User: The site on this small secreted protein from Xylariales mixes acidic side chains, hydrophobic ones and exposed backbone. How can a nanobody satisfy all of that together?
The target sequence is: MQFSTTFNAIMALALGSNAASINARQEPMVASINTYNTAECSDLPQNGIELLSESVGKCGSYEWELLGVMPYIFESNCTFTVYSGADCSGTSTDVDSFICAESGESYKLTC
The starting nanobody is: QVQLQESGGGLVQAGGSLRLSCAVSGSIGTIDRMGWYRQAPGKQREFVASITSDGITDYRDSVKGRFTISRDNAKNTVYLQMNSLKPEDTAVYYCNAPIRNKKVPGVRFHYWGQGTQVTVSS

Reply: Charges need partners or water, backbone needs aligned hydrogen bonds, and hydrophobic groups need a matching shape. The starting binder works mainly through CDR3, where the backbones of G106, R108 and H110 pair with the target's L52, E50 and G48. Numbering is sequential along each chain, not by an antibody scheme. All structures and binding effects here are computed estimates that experiments would have to confirm.

User: What happens with R100A and R108A together in CDR3?

Reply: The mutant ranks lower than the start. Binder R100 forms a salt bridge with target E54, and R108 with target E50. Alanine can do neither, and the mutant has no reliable pose. Lost charge pairing is a plausible cause, but the changes cannot be judged separately.

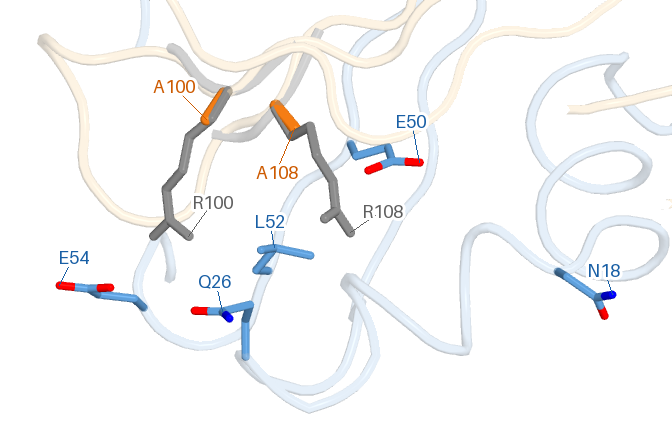
R100A and R108A near target E50 and E54, with old side chains gray, new ones orange and target residues blue. The close-ups each come from a single predicted structure, whose polar contacts are dashed; the text follows the consensus of the predictions, so the two can differ.

User: And R100P with G106E?

Reply: This also ranks lower, with an uncertain pose. Proline removes the charge that pairs with target E54, while glutamate adds an acid where the binder's backbone meets target L52. Either could be responsible.

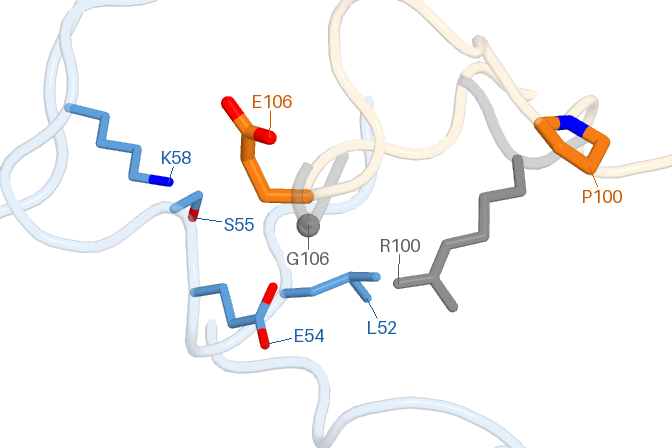
R100P and G106E near target L52, E54, S55 and K58.

User: How about Y111F, toward the end of CDR3?

Reply: The ranking is about level, so the start remains the current lead. Binder Y111 rests against target W64, and phenylalanine keeps the ring without the hydroxyl. The pose is too uncertain to show whether that contact survives.

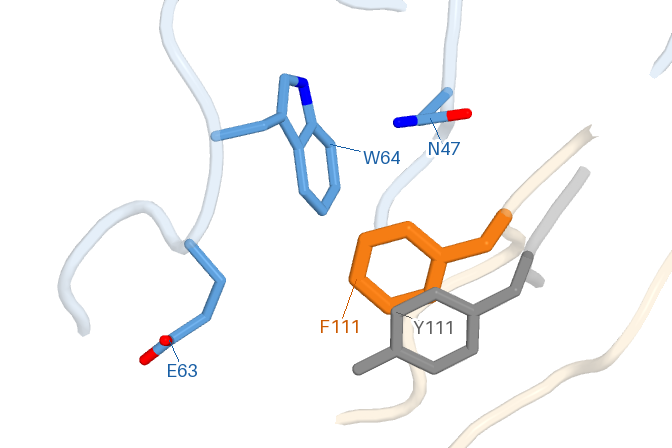
Y111F near target N47, E63 and W64.

User: What about N101F with R108P?

Reply: That pair ranks lower. Binder N101 only grazes target E63, but R108 holds target E50 through both side chain and backbone. Proline lacks the charge and the backbone NH, which may disrupt the pairing. With no dependable pose and a second change present, that is only an inference.

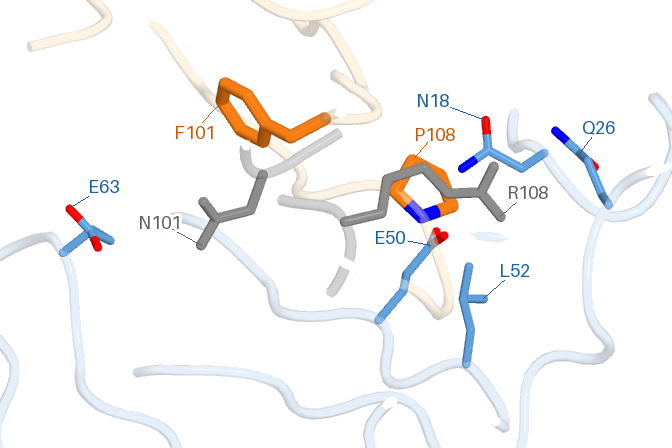
N101F and R108P near target E50, L52 and E63, with the mutant laid onto the earlier pose.

User: What do V104L and H110R do, both in CDR3?

Reply: The mutant ranks far higher and becomes the current lead. Binder V104 has no consistent contact, whereas the longer leucine reaches target G60. R110 keeps the histidine's backbone bond to target G48, replaces its hydrogen bond to E50 with a salt bridge, and hydrogen-bonds to target S32 and N34. Arginine's reach and charge seem suited to this polar patch. The pose also shifts, bringing binder N101 to target E63 and P105 to K58, so neither change earns sole credit.

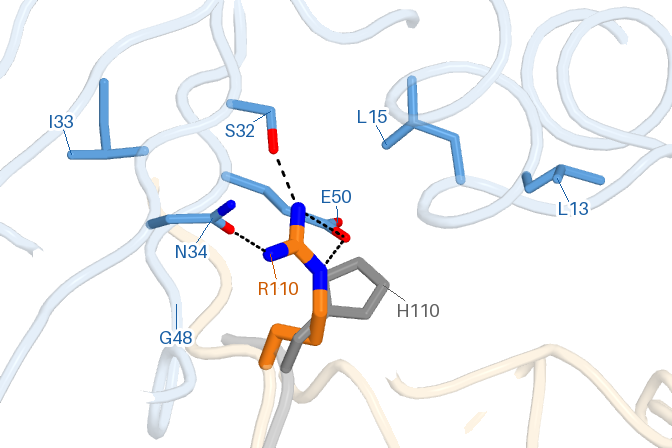
H110R near target S32, N34, G48 and E50.

User: On that lead, what does P105S do?

Reply: It ranks far lower. Binder P105 lies against target E54 and K58, while serine offers just a hydrogen bond to K58. The pose moves, and the hydrogen bonds from binder D32 to target Q26 and from N101 to E63 disappear. The proline may help hold this version of the loop in place.

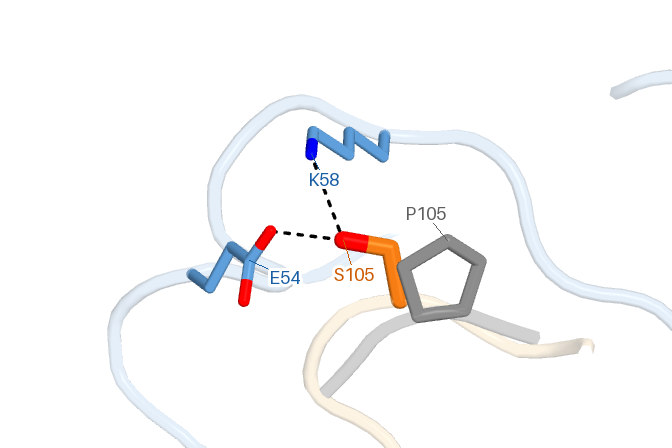
P105S near target E54 and K58, with the old binder laid onto the new pose.

User: And T52D in CDR2, together with R108V?

Reply: The rank hardly moves, and neither change is kept. Binder T52 only brushes target R25, and aspartate finds no stable partner. V108 gives up the salt bridge to target E50 and the hydrogen bond to Q26, but retains the backbone pairing and contact with L52. In this shifted pose, the arginine's charge appears dispensable.

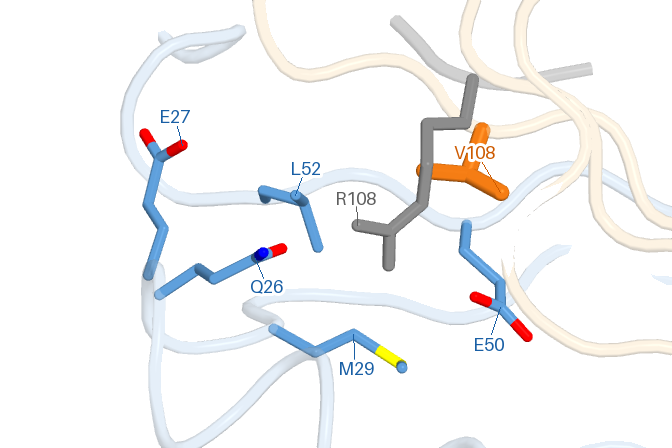
R108V near target Q26, E50 and L52.

User: What about F109I, in the paired stretch of CDR3?

Reply: It ranks higher and is carried forward. Binder F109 touches target I49, E63 and W64, while isoleucine keeps only W64. Elsewhere, binder R108 gains a hydrogen bond to the backbone of target E27 and R100 meets L52, though V107 and Y111 lose contacts. A compact, beta-branched side chain may suit this strand-like segment better.

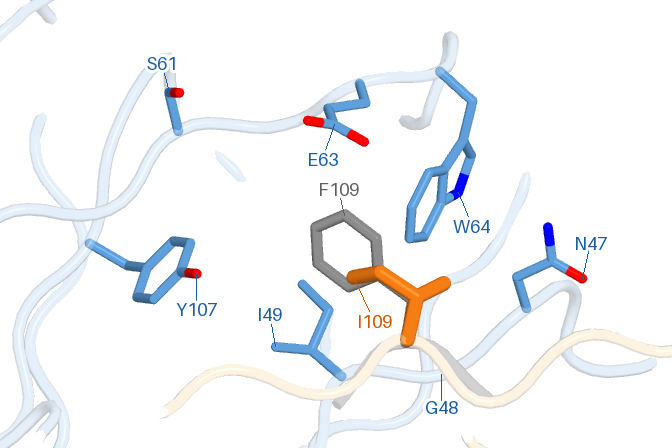
F109I near target I49, E63 and W64.

User: How does V107Y with Y111S fare?

Reply: It ranks far lower, and no trustworthy pose emerges. Binder V107 sits lightly against target I49, E50 and L51, among others, while Y111 skims target N47. Tyrosine may crowd the former spot, or serine may remove a ring that supports the loop.

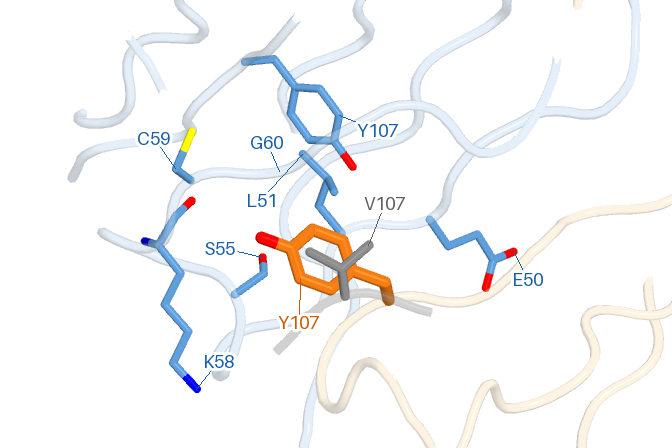
V107Y near target E50, L51 and S55.

User: What does P105S do now that I109 is present?

Reply: Here it ranks about the same and is not adopted. Serine replaces the proline's packing against target E54 and K58 with hydrogen bonds to both, and stays nestled against E54. That may compensate, so the proline's value seems to depend on the surrounding loop.

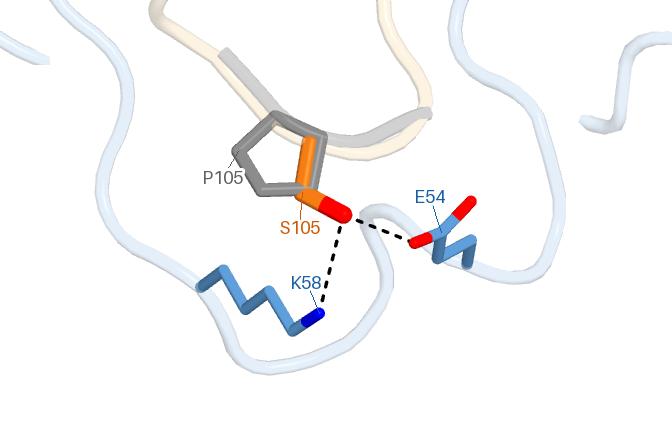
P105S near target E54 and K58.

User: And G106M, next door?

Reply: The mutant ranks lower. Methionine preserves the backbone bond to target L52 and adds contact with E54 and S55, but binder P105 comes away from target E54 and K58. Gains elsewhere, including a salt bridge from binder D32 to target R25, do not make up for it. Glycine's small size or flexibility may matter here.

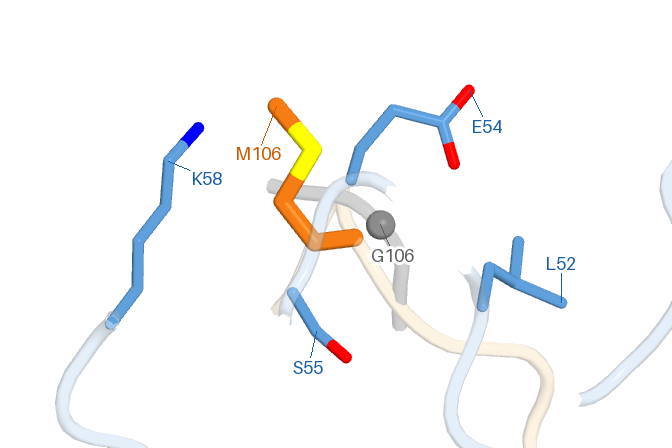
G106M near target L52, E54, S55 and K58.

User: What about I109M?

Reply: This ranks lower too. Methionine extends beyond target W64 to I49 and E63, much as phenylalanine does, while binder R100 loses target L52 and R110 loses L15. Both larger residues trail isoleucine, suggesting that shape matters more than reach.

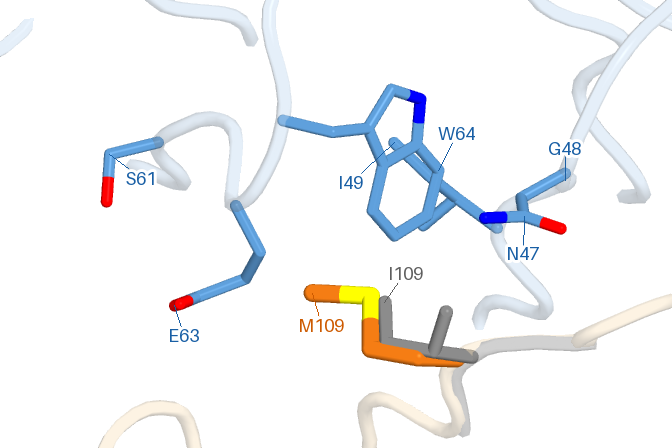
I109M near target I49, E63 and W64.

User: What happens with R108L alone?

Reply: It ranks lower than the current lead. Leucine keeps the backbone pairing with target E50 and contact with L52, but drops the salt bridge and the hydrogen bond to E27. The pose shifts, and binder R100 loses its own salt bridge to E27. Arginine seems to support this lead's polar network, although valine is tolerated alongside T52D in the earlier lead.

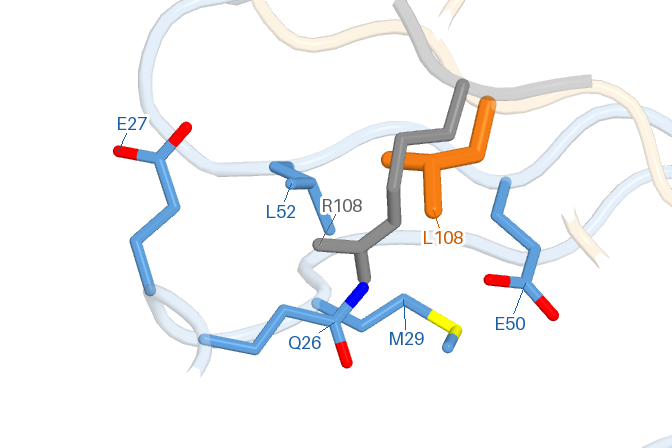
R108L near target E27, E50 and L52.

User: And P98V, at the base of CDR3?

Reply: It ranks higher, making this mutant the current lead. Both residues make only faint contact with target E50, so direct contacts do not explain it. Valine may let the loop settle differently: binder D32 and T52 now engage target Q26, and I109 reaches I49, while R100 leaves L52 and P105 leaves K58.

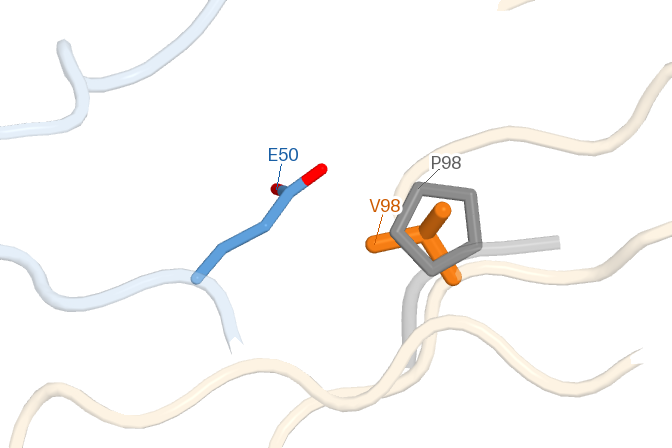
P98V near target E50.

User: What does D32E do in CDR1?

Reply: The ranking stays essentially level, and D32 remains. Either residue hydrogen-bonds to target Q26 through backbone, which plausibly makes side-chain length unimportant.

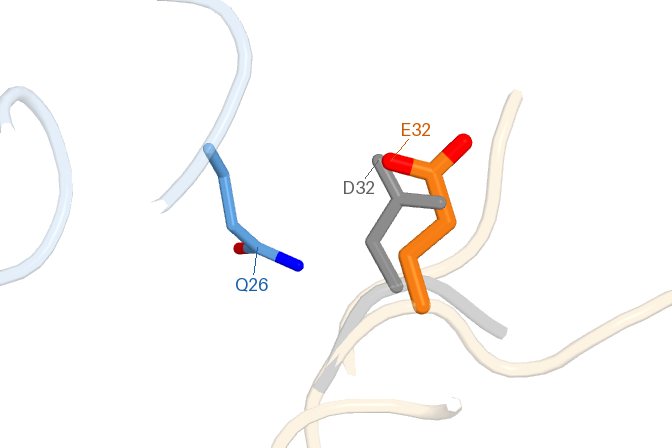
D32E near target Q26.

User: And D58E in CDR2?

Reply: It ranks much the same and is not kept. Binder D58 hardly reaches the target, while glutamate makes a hydrogen bond to target S21 and a salt bridge with R25. The cost of ordering and desolvating a longer side chain may cancel the benefit.

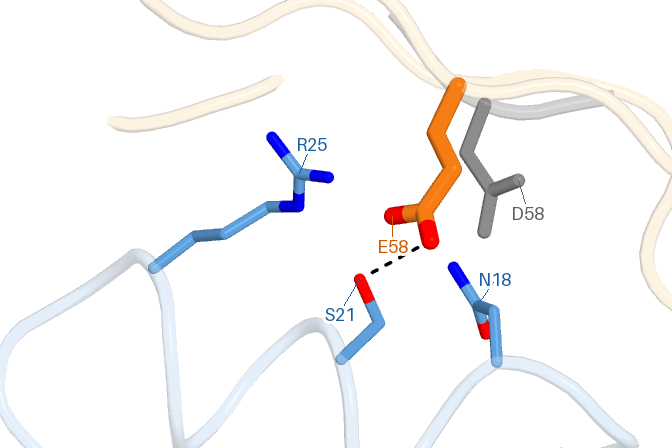
D58E near target N18, S21 and R25.

User: How about R100H in CDR3?

Reply: The rank is again about unchanged, so R100 stays. Histidine loses the salt bridge to target E27 and only grazes L52. Binder V107 gains contact with target L51, while D32, R33 and F47 each lose a contact. This salt bridge appears optional.

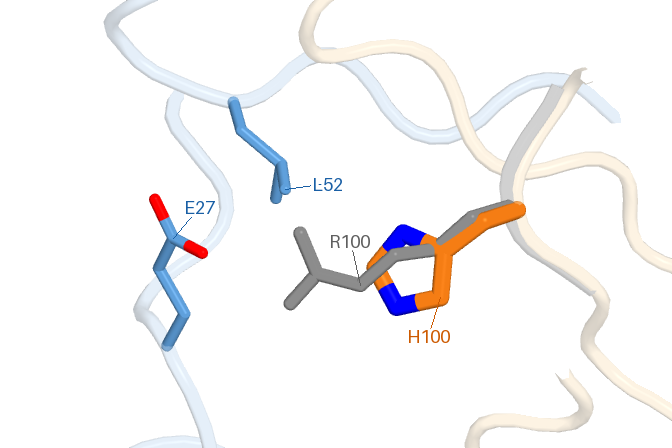
R100H near target E27 and L52.

User: Which design comes out best overall?

Reply: The one carrying P98V, V104L, F109I and H110R. It ranks far higher than the start, and its predicted interface is confident.
Its sequence is: QVQLQESGGGLVQAGGSLRLSCAVSGSIGTIDRMGWYRQAPGKQREFVASITSDGITDYRDSVKGRFTISRDNAKNTVYLQMNSLKPEDTAVYYCNAVIRNKKLPGVRIRYWGQGTQVTVSS

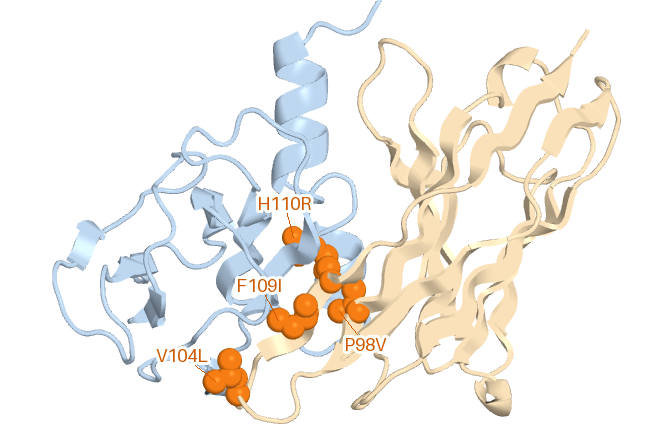
The final complex, with the target pale blue, the binder pale orange and side chains that differ from the start as orange spheres.

User: So what does this target want from a binder?

Reply: The predictions favor a CDR3 that pairs its backbone with target G48, E50 and L52 through binder positions 110, 108 and 106. Target E50 is surrounded by binder R33, R108 and R110, with R110 also reaching target S32 and N34. The support for R110 is shared with L104, which lies against target G60.

They also favor compact, branched isoleucine at binder 109 against target I49 and W64, valine at 98 and glycine at 106. Proline at 105 and arginine at 108 are the safer choices, though their importance varies with context. The tested changes at binder 32, 58 and 100 make little difference individually to the final design's predicted binding.

The models argue against methionine at 106, methionine or phenylalanine at 109, and leucine at 108. They also disfavor removing R100 and R108 together, and the pairs R100P with G106E, N101F with R108P, and V107Y with Y111S. Extra contacts alone do not improve predicted binding here; the side chains apparently have to fit around the backbone pairing.